# A nanobody against the lactose-specific EIIB domain

The surface this nanobody covers is formed by two helical stretches and the neighbouring strands and loops, with a hydrophobic patch lying between acidic side chains and a basic rim. It belongs to the EIIB type-3 domain of the PTS system lactose-specific EIICB component from Lacticaseibacillus casei.

Target sequence: EVDVLVLCAGGGTSGILANALNKLSKERGLKLSAAARAYGQDMDLIKDMNMVILAPQMESMKGNLKKITDKYGVKLVTTTGRQYIELTNNGDMALDFVESNL

Starting nanobody: QLQLQESGPGLVKPSETLSLTCTVSGGSIKSSSPYWGWIRQPPGKGLEWIGHIYYTGSANYEPSLENRVTISVDTSKNQFSLKLSSVTAADTAVYYCARRLFLRGIDHRGQGTLVTVSS

Folding the sequences together gives this model.
Amino acid sequence: EVDVLVLCAGGGTSGILANALNKLSKERGLKLSAAARAYGQDMDLIKDMNMVILAPQMESMKGNLKKITDKYGVKLVTTTGRQYIELTNNGDMALDFVESNL
Amino acid sequence: QLQLQESGPGLVKPSETLSLTCTVSGGSIKSSSPYWGWIRQPPGKGLEWIGHIYYTGSANYEPSLENRVTISVDTSKNQFSLKLSSVTAADTAVYYCARRLFLRGIDHRGQGTLVTVSS
């Protein structure tokens, strides 16, 4: 199973993206699960992930997060603001994004 | 057994639109998990992803082609299609239609059809 964590600054949009991924995963029988957290919340979860998607507002934390994700062999993927909005509004695009960055 | 077959003109003039159809047999395009896609191989080069579409109409494209490409699906005919506008000689390639599965890649591909862009 591919386990994805969406990290944000605390807004609700990371939950929207995670829910979009989970909805399509359930509907189509995919081996994919997504969770959303604010940066600093439940960060031990990172070690259990295959990928962390970093919301664009969190770009400044990329360096610190990369040290953690590299330690556990977890993919860290950043997004631009326009890209992130598109992913939250288009679940098929979000699935392509996950697949292409693994 | 699922099969995919490309059809369309093999010669297209520069500046015109390349148009191909993929006919799916032995299975339904209206399937809950796969994407239906187009790839191409220019002479002497590797395979290039063009884009793909989910049967409900949601499509994603290679960013460098996005402004010239449209992929469409017709579930009533069990077909999907490619239109690539404003072609040049650089668009000469063997074009393949394909079925792609999330995280598993292409599991079925057509035989391919050569499209030459020439005056």
């Amino acid at each position: 199973e591919v386990d994805v964590l969406v990290l944000c600054a605390g807004g609700g949009t990371s939950g929207i993206l995670a829910n979009a991924l989970n909805k399509l995963s359930k509907e189509r029988g995919l081996k994919l699960s997504a969770a959303a957290r604010a940066y600093g919340q439940d960060m031990d979860l990172i070690k259990d992930m295959n990928m962390v998607i970093l919301a664009p507002q969190m770009e400044s934390m990329k360096g610190n997060l990369k040290k953690i994700t590299d330690k556990y062999g977890v993919k860290l993927v950043t997004t631009t603001g326009r890209q992130y909005i598109e992913l939250t509004n288009n679940g098929d695009m979000a699935l392509d994004f996950v697949e292409s960055n693994l | 057994q699922l099969q995919l077959q490309e059809s369309g003109p093999g010669l297209v003039k520069p500046s015109e639109t390349l148009s191909l159809t993929c006919t799916v047999s032995g299975g339904s395009i209206k399937s809950s998990s796969p994407y239906w896609g187009w790839i191409r191989q220019p002479p002497g080069k590797g395979l290039e992803w063009i884009g793909h579409i989910y049967y409900t109409g949601s499509a994603n494209y290679e960013p460098s082609l996005e402004n010239r490409v449209t992929i469409s699906v017709d579930t009533s005919k069990n077909q999907f299609s490619l239109k690539l506008s404003s072609v040049t000689a650089a668009d000469t390639a063997v074009y393949y239609c394909a079925r792609r599965l999330f995280l598993r890649g292409i599991d079925h591909r057509g035989q391919g059809t050569l499209v030459t862009v020439s005056s």

All structures and outcomes here are computed predictions, untested by experiment. Numbering is sequential along each chain, following no antibody scheme. Each mutant is made from the best design so far, the parent.

## The CDR2 edge and the CDR3 tip

The first mutant changes Ser58 to Pro and Asn60 to Tyr in CDR2. Ser58 hydrogen-bonds to target Asp92, while Asn60 lies against target Met93 and bonds to Asp96. Mutant versus parent, predicted binding is about equivalent, and the parent stays. The new side chains cannot be placed reliably, so it is unclear what, if anything, replaces those bonds.

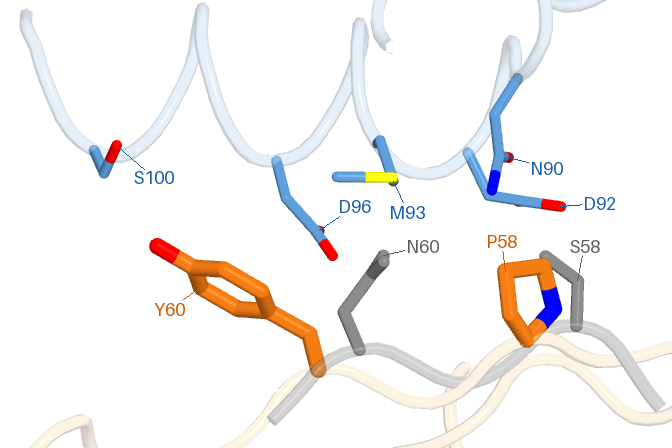
Ser58 to Pro and Asn60 to Tyr, with old side chains gray, new ones orange, and target residues including Asp92, Met93 and Asp96 blue. The close-ups each come from a single predicted structure, whose polar contacts are dashed; the text goes by what most predictions agree on, which may be fewer bonds.

In CDR3, Phe102 to Glu replaces a ring that rests on target Leu30, Leu32, Leu95 and Glu99. Set against the parent, this mutant is predicted to bind less well. Its pose is uncertain, but a carboxylate probably makes a poor neighbour for leucines and another acid.

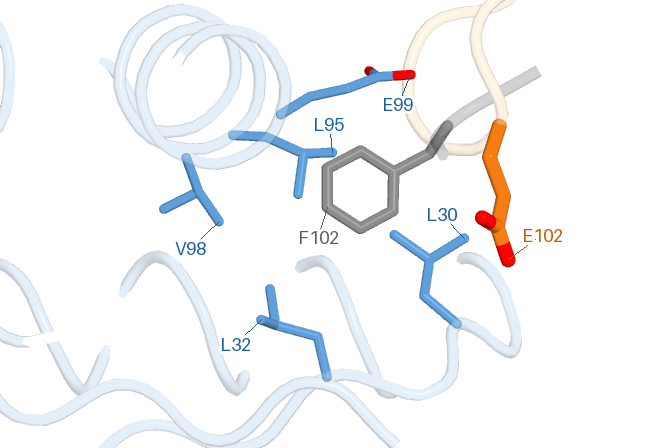
Phe102 to Glu, with target Leu30, Leu32, Leu95 and Glu99.

Tyr35 to Met, His52 to Tyr and Leu103 to Asn come together. Tyr35 hydrogen-bonds to target Arg28 and Asp92, and His52 to target Asp96; Leu103 touches target Val2 and Glu99, with a backbone hydrogen bond to the latter. The combination yields a binder expected to grip less firmly than the parent. With no dependable geometry, the loss cannot be divided among the three.

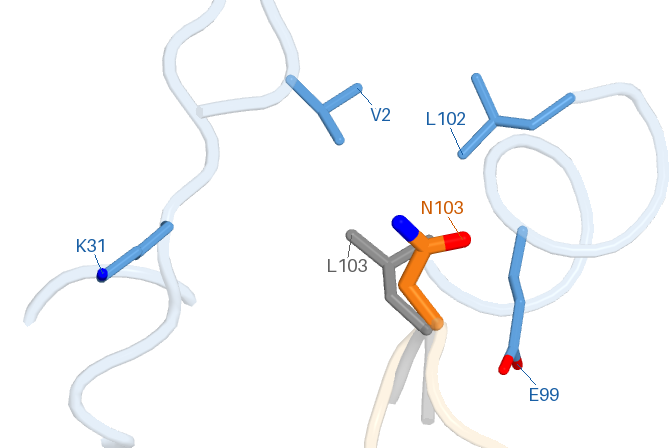
Leu103 to Asn, with target Val2, Lys31 and Glu99.

Tyr54 to Trp enlarges a CDR2 ring that leans on target Arg28 and hydrogen-bonds to it. Introducing it leaves predicted affinity about unchanged, and the tyrosine is retained. The indole's position is unresolved, though either aromatic face could plausibly accommodate an arginine.

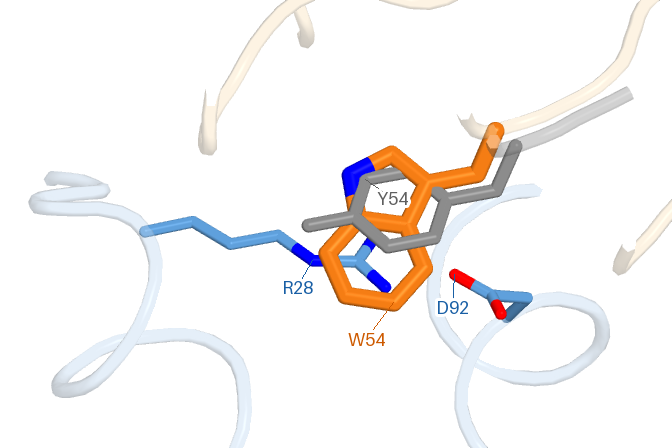
Tyr54 to Trp, with target Arg28 and Asp92.

His52 to Tyr now comes alone, replacing the hydrogen-bond partner of target Asp96. Against the parent, predicted binding is worse. No clear pose emerges; perhaps the longer tyrosine cannot meet the aspartate at the distance that suits an imidazole.

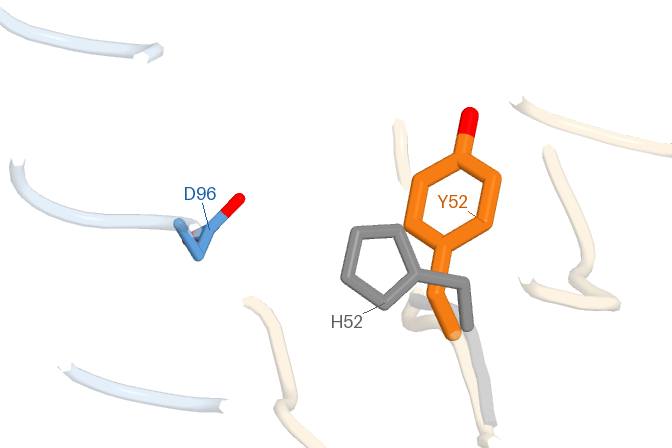
His52 to Tyr, with target Asp96.

Phe102 to Tyr adds just a hydroxyl to the ring lying on the target's leucines. Compared with the parent, its computed binding is inferior. The new contacts are uncertain, but together with the glutamate result this suggests that the patch disfavors polar groups, which are costly to strip of water.

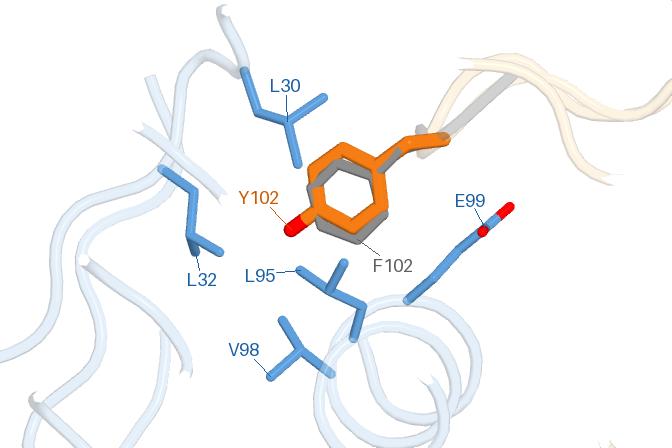
Phe102 to Tyr, with target Leu30, Leu32, Leu95 and Val98.

## CDR1 and the rim around target Arg28

Ser33 to Gly removes a CDR1 side chain that only grazes target Arg28 and Leu30. This yields a binder predicted to hold the target more firmly, and it becomes the parent. Gly33 makes no persistent contact, so contacts do not explain the gain. Glycine may let the loop adopt a more favorable backbone conformation.

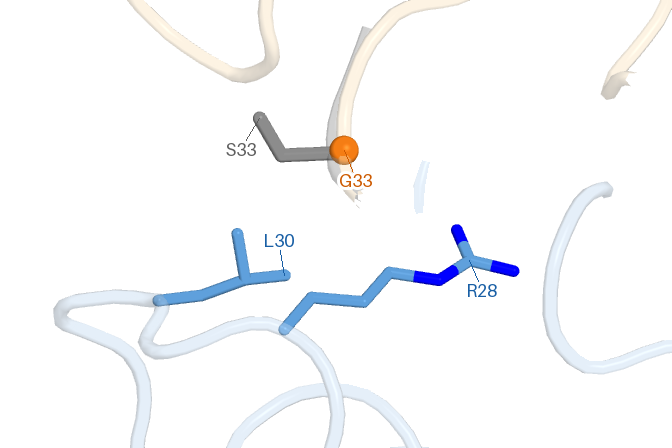
Ser33 to Gly, with target Arg28 and Leu30.

Gly33 to Glu puts a side chain back at that non-contacting position, while Tyr35 to Arg replaces the partner of target Arg28 and Asp92. Introducing the pair decreases predicted affinity. The arrangement is ill defined, and either lost loop flexibility or a positive charge near the target's arginine could be responsible.

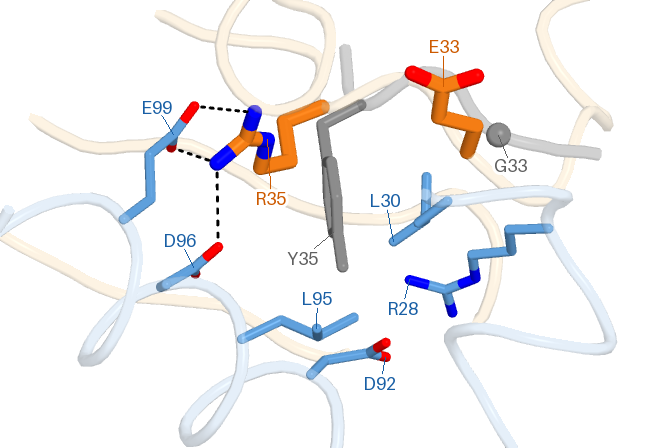
Gly33 to Glu and Tyr35 to Arg, with target Arg28, Leu30 and Asp92.

Tyr35 to Arg is next paired with Ser32 to Tyr, at a serine that just brushes target Glu27 and Arg28. Relative to the parent, predicted binding is far worse. Neither side chain can be located with confidence; added bulk at the rim may compound the loss of Tyr35's hydrogen bonds.

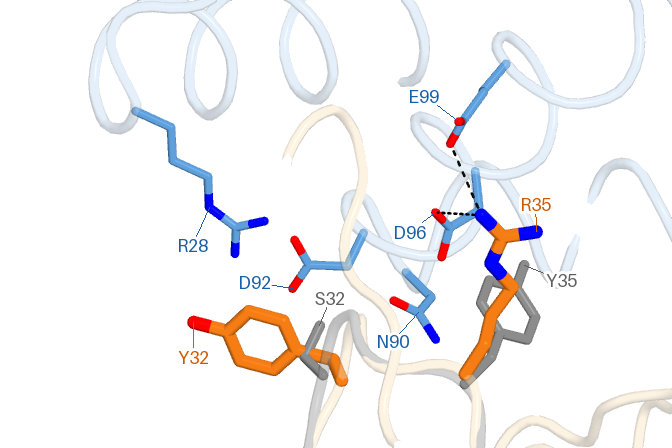
Ser32 to Tyr and Tyr35 to Arg, with the parent overlaid on the new pose near target Arg28, Asp92 and Asp96.

Tyr35 to Arg with Tyr54 to Asp exchanges both tyrosines that bond to target Arg28. Set beside the parent, the mutant shows far inferior modelled binding. An aspartate might seem a natural partner for the target's arginine, but no trustworthy pose supports that pairing. The rings may offer a shaped surface that charge cannot replace.

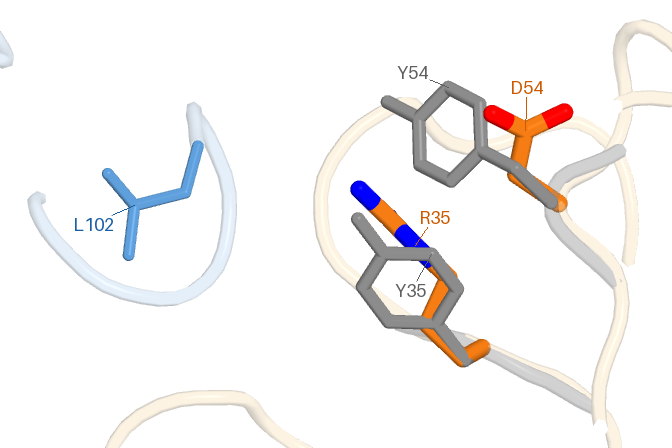
Tyr35 to Arg and Tyr54 to Asp, with the parent overlaid on the new pose and target Leu102 drawn.

Tyr35 to Phe and Ser58 to Pro each remove a hydroxyl from a residue bonded to target Asp92, with Tyr35 also reaching target Arg28. The resulting binder is expected to grip far less firmly than the parent, and its placement is doubtful. Since proline was tolerated in the first mutant, the tyrosine hydroxyl is a reasonable suspect, although the backgrounds differ and neither mutation is isolated.

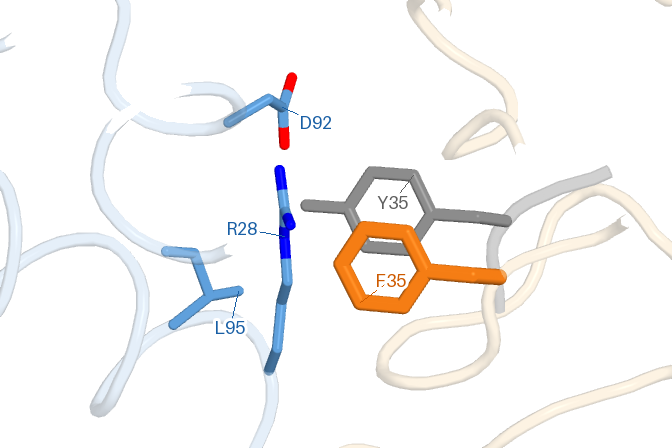
Tyr35 to Phe, with target Arg28, Asp92 and Leu95.

## The acidic helix and its margins

Ser32 to Phe, at the serine skimming target Glu27 and Arg28, is combined with Asn60 to Arg. In this parent, Asn60 touches target Met93 and hydrogen-bonds to Asp96 and the backbone of Asp92. Introducing both mutations sharply lowers predicted affinity. The complex is too uncertain to show which larger side chain is responsible.

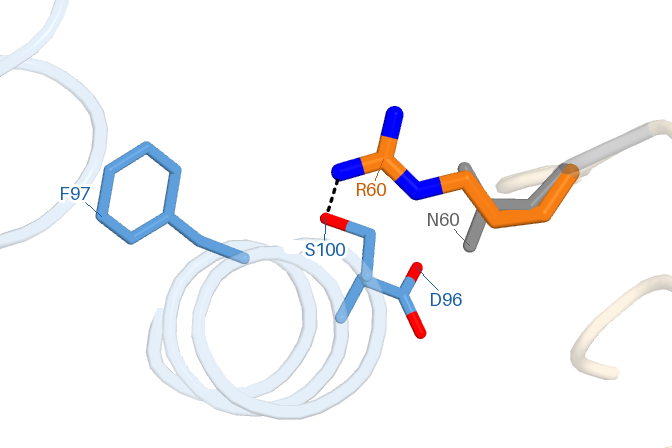
Asn60 to Arg, with the parent overlaid on the new pose near target Asp96, Phe97 and Ser100.

Asn60 to Arg alone alters the same contacts with target Asp92, Met93 and Asp96. Mutant against parent, computed binding is far worse, with no settled pose. A positive charge facing acids is evidently not sufficient; in this background, the long arginine may not fit where the compact amide does.

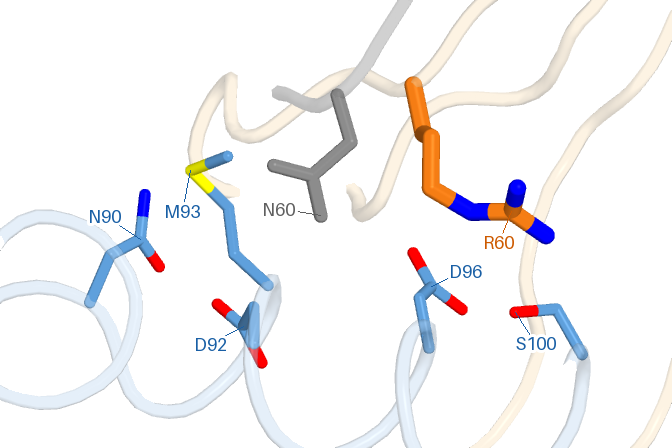
Asn60 to Arg, with target Asp92, Met93 and Asp96.

Ser58 to Pro joins Asn60 to Arg, replacing CDR2 residues that bond to target Asp92 and, for Asn60, Asp96 too. Weighed against the parent, predicted binding is far inferior. The contacts cannot be read reliably, but the arginine alone could account for the drop, and proline does not rescue it.

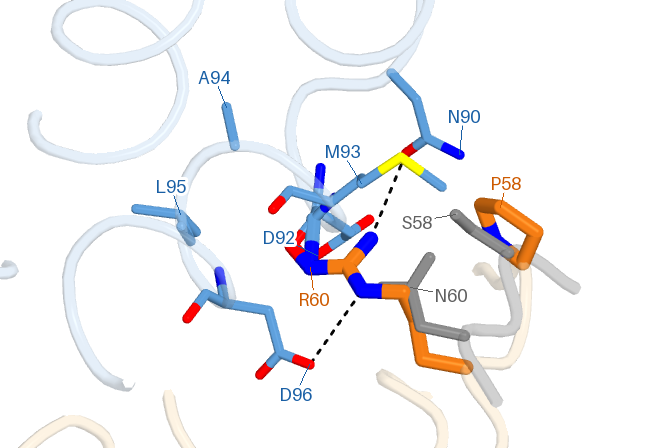
Ser58 to Pro and Asn60 to Arg, with target Asp92, Met93 and Asp96.

Ser32 to Phe, Thr56 to Arg and Ser58 to Pro follow. Ser32 lightly touches target Glu27 and Arg28, Thr56 has no lasting contact, and Ser58 bonds to target Asp92. Together they yield a binder predicted to hold far more weakly than the parent. No convincing pose explains this, though every mutant with an aromatic residue at binder position 32 has fared badly, always alongside other mutations.

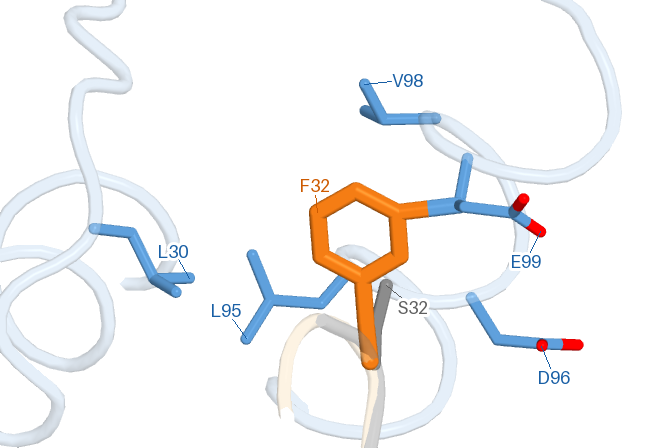
Ser32 to Phe, with the parent overlaid on the new pose near target Leu30, Leu95 and Glu99.

Asn60 to Arg now comes with Arg100 to Lys and Leu103 to Glu. Asn60 bonds to target Asp92 and Asp96, Arg100 forms a salt bridge with target Glu99, and Leu103 sits against target Val2 and Glu99. Introducing the three increases predicted affinity, and this mutant becomes the parent.

Arg60 now lies against target Asp92 and forms a salt bridge with Asp96. Lys100 keeps the bridge to target Glu99 and also packs against it, while Glu103 rests on target Lys31. Elsewhere, binder Ser32, Gly33 and Tyr54 gain hydrogen bonds to the backbone of target Arg28, and Tyr35 lets go of target Asp92. The CDR3 mutations may let the nanobody reseat so that Arg60 fits, although their separate contributions are unknown.

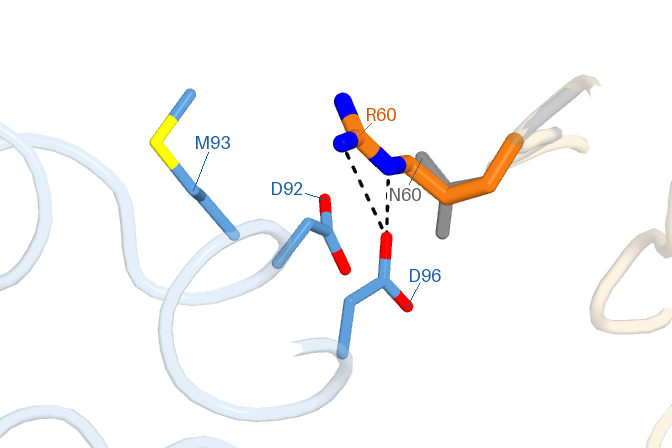
Asn60 to Arg, with the parent overlaid on the new pose near target Asp92, Met93 and Asp96.

Ser58 to Pro is then paired with Leu101 to Arg. Here Ser58 hydrogen-bonds to target Arg28 and Asp92, whereas Leu101 makes no consistent contact. Against the parent, predicted binding is better, and both mutations are kept. Pro58 gives up the hydrogen bonds and nestles against target Asp92, while Arg101 finds no steady partner, so contacts hardly explain the gain. Proline might stiffen CDR2, or arginine might attract the acidic surface from a distance.

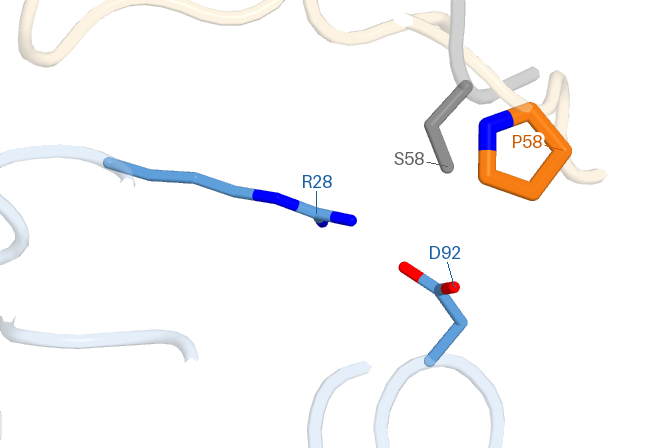
Ser58 to Pro, with target Arg28 and Asp92.

## The interface as a whole

That last mutant is the best design, carrying Ser33 to Gly, Ser58 to Pro, Asn60 to Arg, Arg100 to Lys, Leu101 to Arg and Leu103 to Glu. It is predicted to bind far better than the starting nanobody, with moderate confidence in the modelled interface.

Final nanobody: QLQLQESGPGLVKPSETLSLTCTVSGGSIKSSGPYWGWIRQPPGKGLEWIGHIYYTGPARYEPSLENRVTISVDTSKNQFSLKLSSVTAADTAVYYCARKRFERGIDHRGQGTLVTVSS

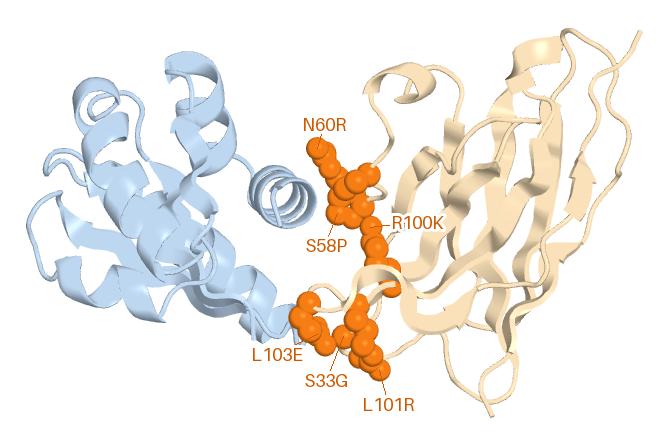
The whole final complex, with the target pale blue, the binder pale orange, and side chains that differ from the start as orange spheres.

The predictions favor a nonpolar ring at binder position 102, where phenylalanine ends up covering target Val2, Leu30, Leu32, Leu95, Val98 and Glu99. Around target Arg28, they favor a hydrogen-bonding tyrosine at binder position 35, an aromatic ring at 54, and small residues at 32 and 33 that can approach the target's backbone. The evidence for positions 32 and 35 comes only from combined mutations.

Along the acidic helix, they favor keeping binder His52 and placing positive side chains at 60 and 100, opposite target Asp96 and Glu99. Arg60, however, is favored only in the company of Lys100 and Glu103, and Pro58 is part of a gain only with Arg101 on that background. The things to avoid, on these predictions, are polar groups at binder position 102, tyrosine at 52, replacing Tyr35, bulky rings at 32, and installing Arg60 alone simply because the surface opposite is acidic.